# Antibody Fv design against a Cyanophyceae SMI1/KNR4 family protein

Target, the SMI1/KNR4 family protein (residues named without a prefix): MKWNWNTPAWETPIGLADGVELFCLPGSIVPEEGWPDTFWRHVSERHLLLGVEAQRVIRLFRELEPGESARCHFPPWGLAFYEWDTLLFAATLCYECNNAYIYTAQGKELRAFDPAGPNAARLRDVLKQHLPL

Starting Fv (residues marked heavy or light, numbered sequentially along each chain): VH: EVQLVQSGAEVKKPGSSVKVSCKASGGRFRFSSISWVRQAPGQGLEWMGGIIIPIDFTNYAQKFQGRVTITADESTSTAYMELSSLRSEDTAVYYCARKDVLTPDGFDSWGQGTLVTVSS VL: NFMLTQPHSVSESPGKTVTISCTRSSGSIGDDYVYWYQQRPGSAPTTVIYRNDKRASGVPDRFSGSIDSSSNSASLTISGLKTEDEADYYCQSLDYSVRVAVFGGGTKLTVL

Folding the sequences together gives this model.
């Protein structure tokens, strides 16, 4: 097992989250220039989760099964994690590319995941439930 | 540094409504949480409600639920607070205050205050 | 909602230390962050302490915040008092369960 001696940028902040906004993206490359302003211009259709439903999404994201990332990133969906009125980080999810990008004030970080994993599948179902296609 | 400039003082009759504006400059308005806080003469600060602009989420203190509406217009970088069914006890200075949603630093800017006087 | 109770006034001499308390009526003080604001006469408030014990930018290190779970209270401590510290001080906490903010009643600090 490969030891991760660097804590992922999402791992500590997600423990503080009490709300999650689910959102749609164009399914194309999301420009990171001018984060967060430029990023947010590409967001459409959104749905805020609080309480137990937010905690379920937080857990599913935390427990996304490890996988092998493809070289693409064309995310149709994203997540924004909040503690009250503080944006902790955002993530763009690409099930076709087996990856998520994590956006923080410190930059962008890649996270590979298995889109066929049970937690990934449940998270996809939550996204489909709350967001129009 | 973000600057908040509020609309001018108003004199209102009981039963009417008031809408106070709060225009932001020098910052990223979209990444703001705007709160409205009032202070009656000789009294302390009272939180009325707020809006988290990037997620368009509003919440109100129970005391004001049903009478207050908080909105934001990103195109003009302006937040609004409307208080309806005014009474004499609503006479107060109304402040807007901003938090940057990208940092946990608390309110980093306050408007100058808007005096609303409710008298018959 | 819970209430936050502060003493109505405190006074102390220049160079001395004062502590302003902020007691929470129900639930634990440690469950939600506490903030402290300074308001001089005729002015809008300014933030001095955020998230229990962090000083806002530009605030001297003689200002400090703390939490005491046993008394269910927060405290603002000002050491080396100066005459410019004379102001009203408010604590504020967030009720994360319903996403509302609660202010204490305020404390008038007089520097004699």
């Amino acid at each position: 097992m490969k030891w991760n001696w660097n804590t992922p940028a999402w791992e500590t902040p997600i423990g503080l989250a009490d709300g999650v906004e689910l959102f749609c993206l164009p399914g194309s490359i999301v420009p990171e220039e001018g984060w967060p302003d430029t990023f947010w211009r590409h967001v459409s259709e959104r749905h805020l989760l609080l309480g137990v439903e937010a905690q379920r999404v937080i857990r599913l994201f935390r427990e996304l099964e490890p996988g092998e990332s493809a070289r693409c990133h064309f995310p149709p969906w994203g997540l924004a994690f909040y503690e009250w009125d503080t944006l902790l980080f955002a993530a763009t999810l690409c099930y076709e590319c087996n990856n998520a990008y994590i956006y923080t004030a410190q930059g962008k970080e890649l996270r590979a995941f298995d889109p066929a994993g049970p937690n990934a599948a449940r998270l996809r179902d939550v996204l489909k439930q709350h967001l129009p296609l | 540094e973000v600057q908040l400039v509020q609309s001018g003082a108003e004199v209102k009759k009981p039963g009417s409504s008031v809408k106070v504006s709060c225009k932001a400059s020098g910052g990223r308005f979209r990444f703001s949480s705007i709160s409205w806080v009032r202070q009656a003469p000789g009294q302390g600060l009272e939180w009325m409600g707020g809006i988290i602009i990037p997620i368009d989420f509003t919440n109100y203190a129970q005391k004001f639920q049903g009478r207050v509406t908080i909105t934001a217009d990103e195109s003009t970088s302006t937040a609004y607070m409307e208080l309806s069914s005014l009474r004499s006890e609503d006479t107060a200075v109304y402040y807007c205050a901003r938090k940057d949603v990208l940092t946990p630093d608390g309110f980093d800017s306050w408007g100058q205050g808007t005096l609303v006087t409710v008298s018959s | 909602n819970f209430m936050l109770t502060q003493p109505h006034s405190v006074s102390e001499s220049p160079g001395k230390t004062v502590t302003i308390s902020c007691t929470r009526s129900s639930g634990s003080i440690g469950d939600d962050y506490v903030y402290w604001y300074q308001q001089r006469p005729g002015s809008a408030p300014t933030t001095v302490i955020y998230r229990n014990d962090k000083r806002a930018s530009g605030v001297p290190d003689r200002f400090s915040g703390s939490i005491d779970s046993s008394s269910n209270s927060a405290s603002l401590t000002i050491s080396g008092l100066k005459t410019e510290d004379e102001a009203d001080y408010y604590c504020q906490s967030l009720d994360y369960s319903v996403r509302v903010a609660v202010f204490g009643g305020g404390t008038k600090l007089t520097v004699l």

All structures and outcomes here come from computational prediction, and none from an experiment.

Step 1. Heavy I52F replaces a CDR-H2 isoleucine that rests against target D85. Predicted affinity decreases sharply, and the starting design remains the incumbent. No reliable complex emerges, so it is only an inference that the ring is too bulky for this site.

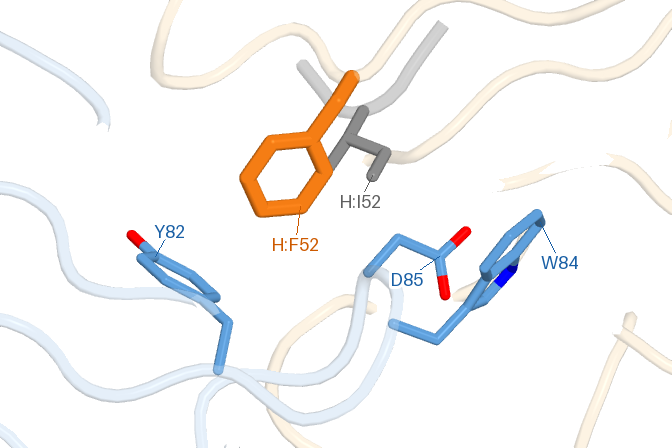
Heavy I52F near Y82, W84 and D85, with the old side chain gray, the new one orange and target residues blue. Dashes in these pictures mark polar contacts in a single prediction; the text follows the consensus of the predictions, so the two can differ.

Step 2. Heavy I55L changes a CDR-H2 residue lying against E21, L48 and Y82. The swap is predicted to improve binding and is kept. Leucine meets the same three residues, while heavy R30 loses its packing with W40. Moving the branch away from the backbone may simply fit this patch better.

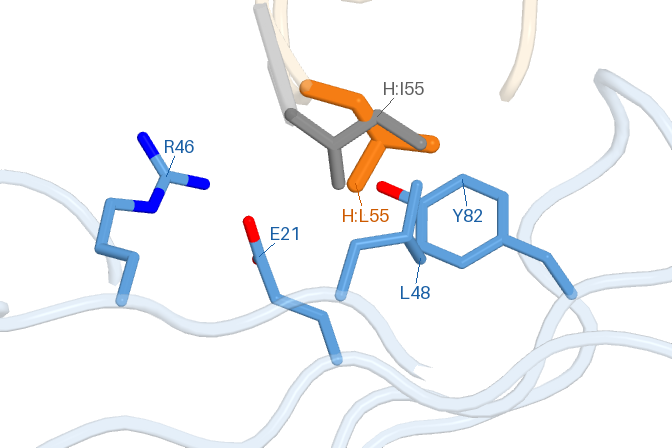
Heavy I55L beside target E21, R46, L48 and Y82.

Step 3. Heavy P54I removes a CDR-H2 proline that makes a backbone hydrogen bond with R46. Predicted affinity increases, and this variant becomes the incumbent. Isoleucine keeps the bond and adds contact with W40, so covering the tryptophan probably helps. Elsewhere, light Y96 gains contact with E83, and light R51 loses its salt bridge to that glutamate.

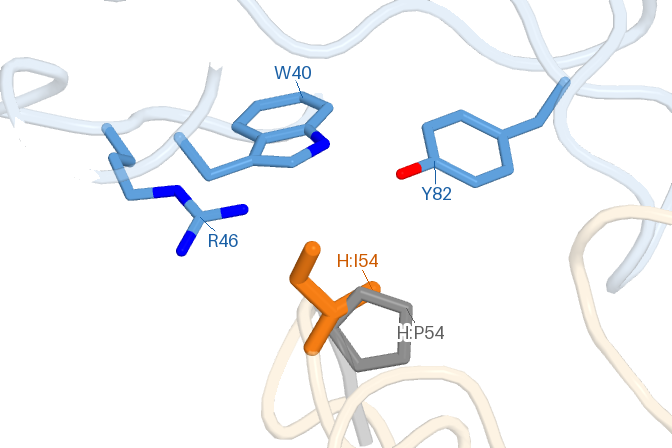
Heavy P54I with target W40, R46 and Y82.

Step 4. Heavy R28W, heavy L55S and light L94W come together. Heavy R28 touches P36 and forms a salt bridge with D37, heavy L55 covers E21, L48 and Y82, and light L94 meets W84. The variant is expected to be a much weaker binder and is dropped. Its placement is uncertain; lost charge pairing, lost hydrophobic contact and crowding at W84 are all possible causes.

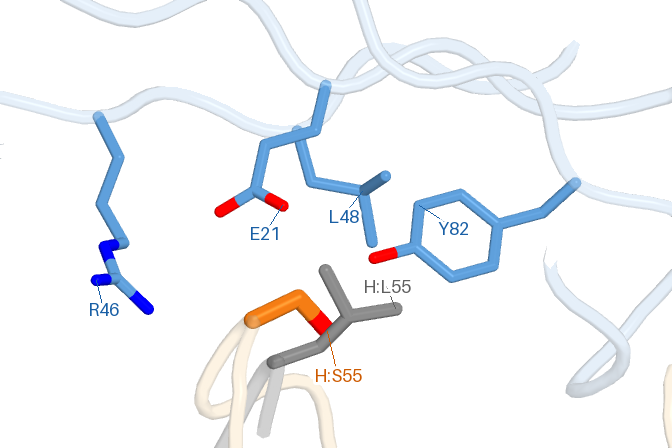
Heavy L55S with target E21, R46, L48 and Y82.

Step 5. The swaps are heavy K99Q, light Y33K and light L94F. In CDR-H3, heavy K99 forms a salt bridge with D85 and a hydrogen bond with T86; light Y33 grazes E83, and light L94 contacts W84. Predicted affinity decreases steeply, so the incumbent stays. There is no dependable structure to inspect. Removing D85's charged partner could be costly, but the other swaps may contribute.

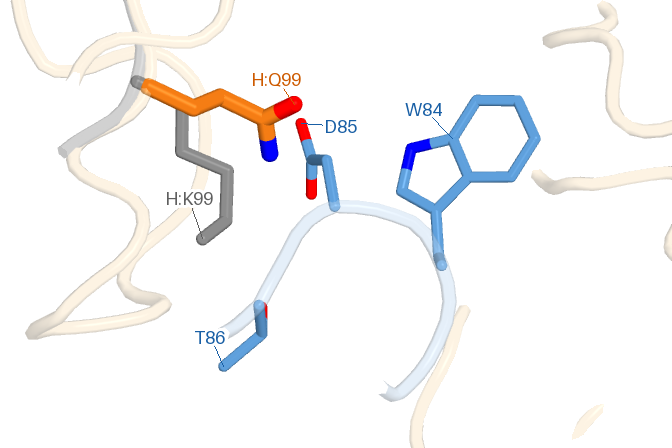
Heavy K99Q near target W84, D85 and T86.

Step 6. Light R99Q alters a CDR-L3 arginine that pairs with D18 and leans on W84. It is predicted to impair binding and is not kept. Glutamine still touches W84, now joined by framework residue heavy W47. The likely cost is the salt bridge, which a neutral amide cannot supply.

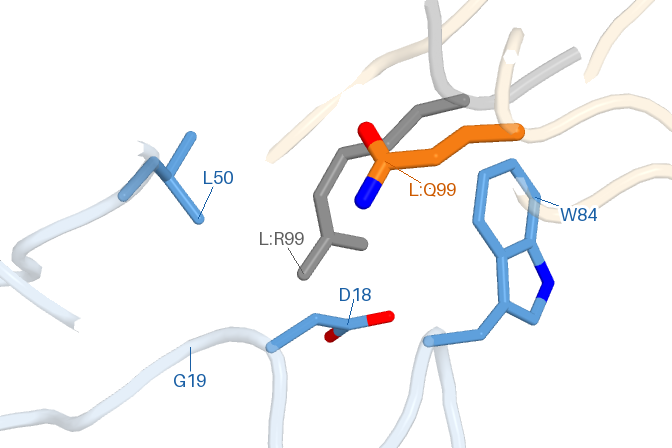
Light R99Q with target D18, G19, L50 and W84.

Step 7. Heavy F57V accompanies light L94I and light Y96E. Heavy F57 lies across L48 and L50, both light residues touch W84, and light Y96 also meets E83. A weaker binder is expected, and the incumbent holds. Valine only brushes L48, isoleucine retains W84, and glutamate touches E83 with its charge close to both that residue and D18. Repulsion and lost packing plausibly outweigh new W84 contacts from heavy W47, heavy I52 and heavy N59.

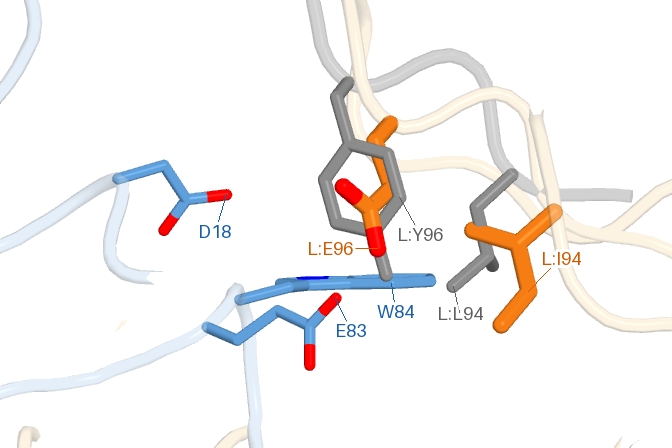
Light Y96E and light L94I near target D18, E83 and W84.

Step 8. Heavy R30K, heavy F57Y and light N52D are combined. Heavy R30 skims W40, heavy F57 covers L48 and L50, and light N52 in CDR-L2 has no consistent partner. Predicted affinity increases, and all three swaps carry forward. Light D52 forms a salt bridge with K2, heavy Y57 keeps both leucines, and heavy K30 sits near the similarly charged R46. Heavy W47 and heavy I52 gain contact with W84, and heavy L102 with L87, while heavy R28 loses its bridge to D37. The new charge pair is a plausible contributor, though no swap is tested alone.

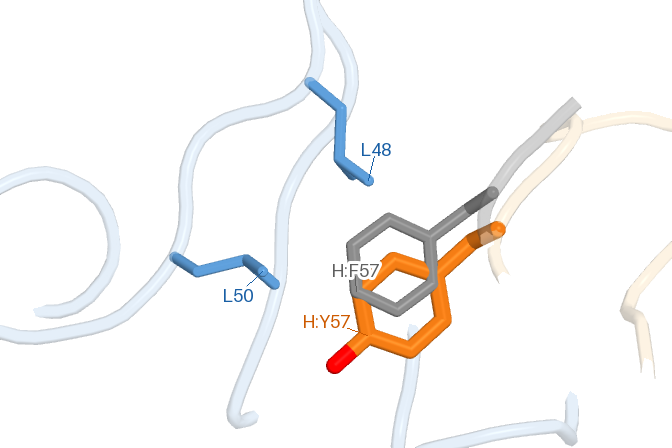
Heavy F57Y beside target L48 and L50.

Step 9. Heavy P104T replaces a CDR-H3 proline resting on W3. Predicted affinity is essentially unchanged, so proline stays. Threonine also reaches W3, and heavy R28 regains its bridge to D37. The W3 contact apparently does not require the proline ring.

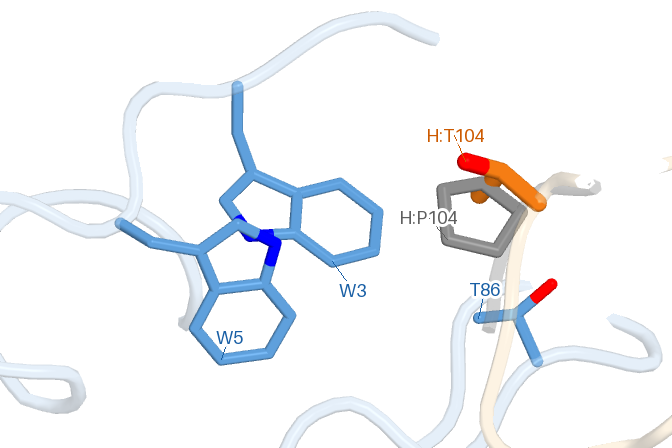
Heavy P104T with target W3, W5 and T86.

Step 10. Heavy I54V shortens the residue that touches W40 and makes the backbone bond with R46. The variant is expected to bind about equally well and is not adopted. Valine preserves both interactions and also meets Y82, suggesting that either branched aliphatic side chain suffices.

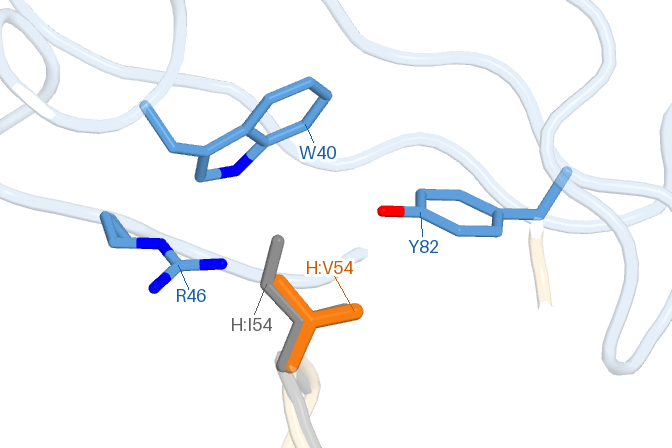
Heavy I54V near target W40, R46 and Y82.

Step 11. Heavy I54Y puts an aromatic ring at that same site beside W40 and R46. This is predicted to impair binding severely, and isoleucine remains. No trustworthy pose results. Since isoleucine and valine both fit, tyrosine probably exceeds the available room.

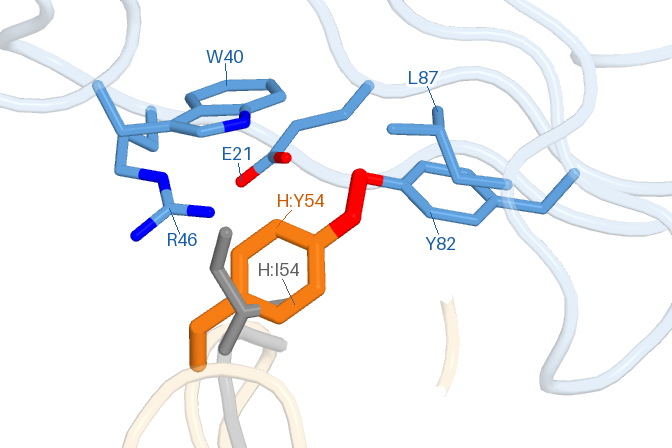
Heavy I54Y among target E21, W40, R46, Y82 and L87.

Step 12. Light D32M changes a CDR-L1 aspartate hydrogen-bonded to the backbone of M1. Predicted affinity decreases, and the swap is discarded. Methionine only grazes M1 and K2. Light D31 gains a backbone bond with M1 and light Y96 reaches D18, but contacts lapse between light G30 and K2, heavy I52 and W84, and heavy L102 and L87. The aspartate may anchor the target's N-terminus in a way methionine cannot.

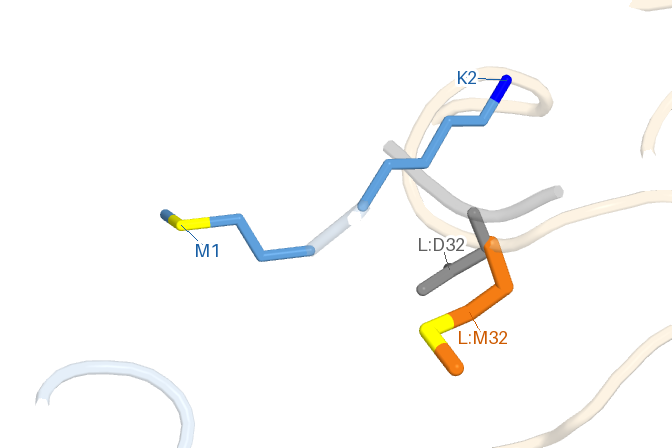
Light D32M beside target M1 and K2.

Step 13. Heavy R28K exchanges a CDR-H1 arginine that lies against P36. Little changes in predicted affinity, and the incumbent stands. Lysine makes no lasting target contact, which suggests that this position contributes little.

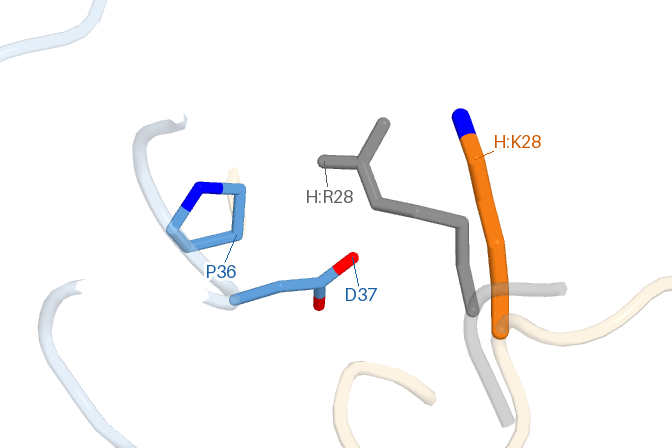
Heavy R28K with target P36 and D37.

Step 14. Light D31W enlarges a CDR-L1 residue in marginal contact with M1 and K2. Binding is predicted to stay about level, so aspartate is retained. Tryptophan is just as loosely engaged, and heavy R28 recovers its bridge to D37. The ring is probably tolerated because it sits at the interface's edge.

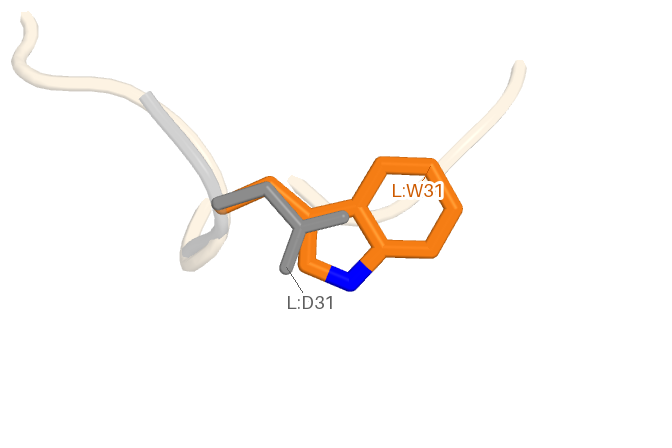
Light D31W, with no target residue near enough to draw.

Step 15. Heavy I54P, heavy V101Y and heavy L102G are made at once. Heavy I54 engages W40 and R46, heavy V101 touches L87 and pairs with its backbone, and heavy L102 spans P36 and L87. A far weaker binder is expected, and none of the swaps is kept. The complex cannot be placed with confidence. Proline likely gives up the W40 contact, tyrosine may crowd L87, and glycine removes a hydrophobic side chain, but their shares are unknown.

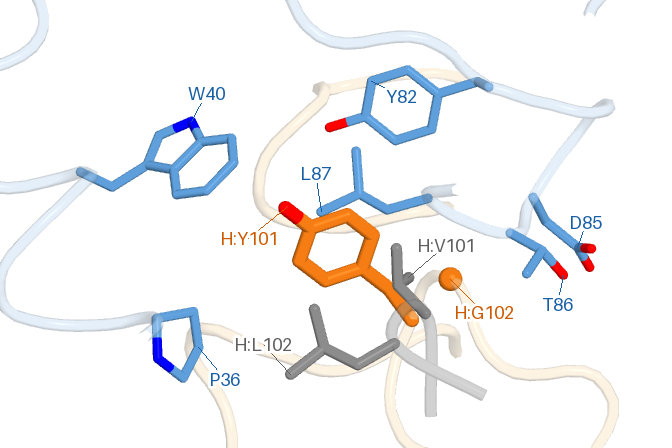
Heavy V101Y and heavy L102G laid onto the incumbent's pose, with target P36, W40, Y82, D85, T86 and L87.

Step 16. Heavy I52L and heavy I54Y are joined by light G30Y. Heavy I52 contacts W84 and D85, heavy I54 meets W40 and R46, and light G30 makes a backbone hydrogen bond with K2. Predicted affinity decreases greatly, leaving the incumbent in place. No convincing bound arrangement appears. Heavy I54Y alone causes a large drop in step 11 and could account for this one, so the other swaps cannot be judged.

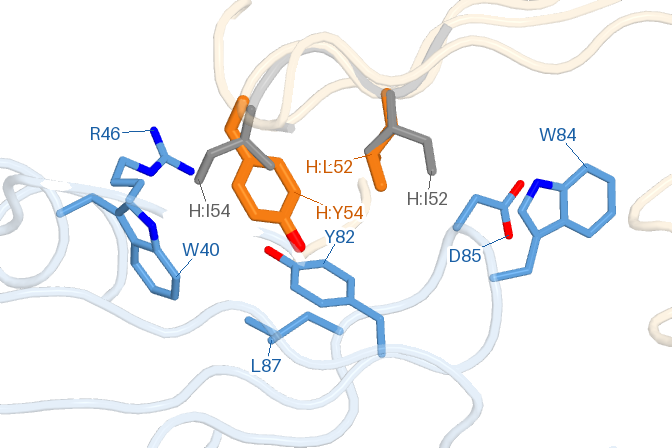
Heavy I54Y and heavy I52L laid onto the incumbent's pose, with target W40, R46, Y82, W84, D85 and L87.

The best design overall is the incumbent from step 8: VH: EVQLVQSGAEVKKPGSSVKVSCKASGGRFKFSSISWVRQAPGQGLEWMGGIIIILDYTNYAQKFQGRVTITADESTSTAYMELSSLRSEDTAVYYCARKDVLTPDGFDSWGQGTLVTVSS VL: NFMLTQPHSVSESPGKTVTISCTRSSGSIGDDYVYWYQQRPGSAPTTVIYRDDKRASGVPDRFSGSIDSSSNSASLTISGLKTEDEADYYCQSLDYSVRVAVFGGGTKLTVL

It carries heavy R30K, P54I, I55L and F57Y, plus light N52D. Its interface is confidently modelled, and it is expected to be a much stronger binder than the start.

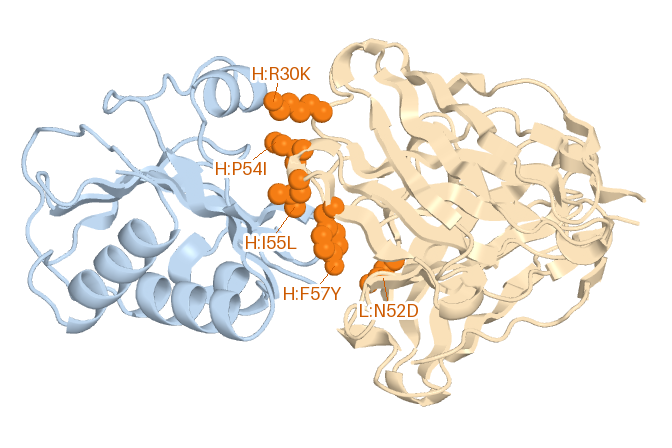
The final complex, with the target pale blue, the binder pale orange and side chains that differ from the start as orange spheres.

Against this target, the predictions favor aliphatic side chains of modest size in CDR-H2: isoleucine at heavy 52 beside W84 and D85, isoleucine or valine at heavy 54 against W40, and leucine at heavy 55 over E21, L48 and Y82. The preferred design also has an aromatic at heavy 57 across L48 and L50, light L94 and light Y96 around W84, and heavy V101 and heavy L102 on L87, although these positions are changed only in combinations.

Among polar contacts, the predictions favor arginine at light 99 for D18 and aspartate at light 32 for the M1 backbone. Less direct evidence supports lysine at heavy 99 for D85 and aspartate at light 52 for K2. Heavy 28, heavy 104 and light 31 tolerate the single swaps tried. The changes to avoid are aromatic bulk at heavy 52 or 54, loss of the polar anchors and, probably, negative charge at light 96 near D18 and E83.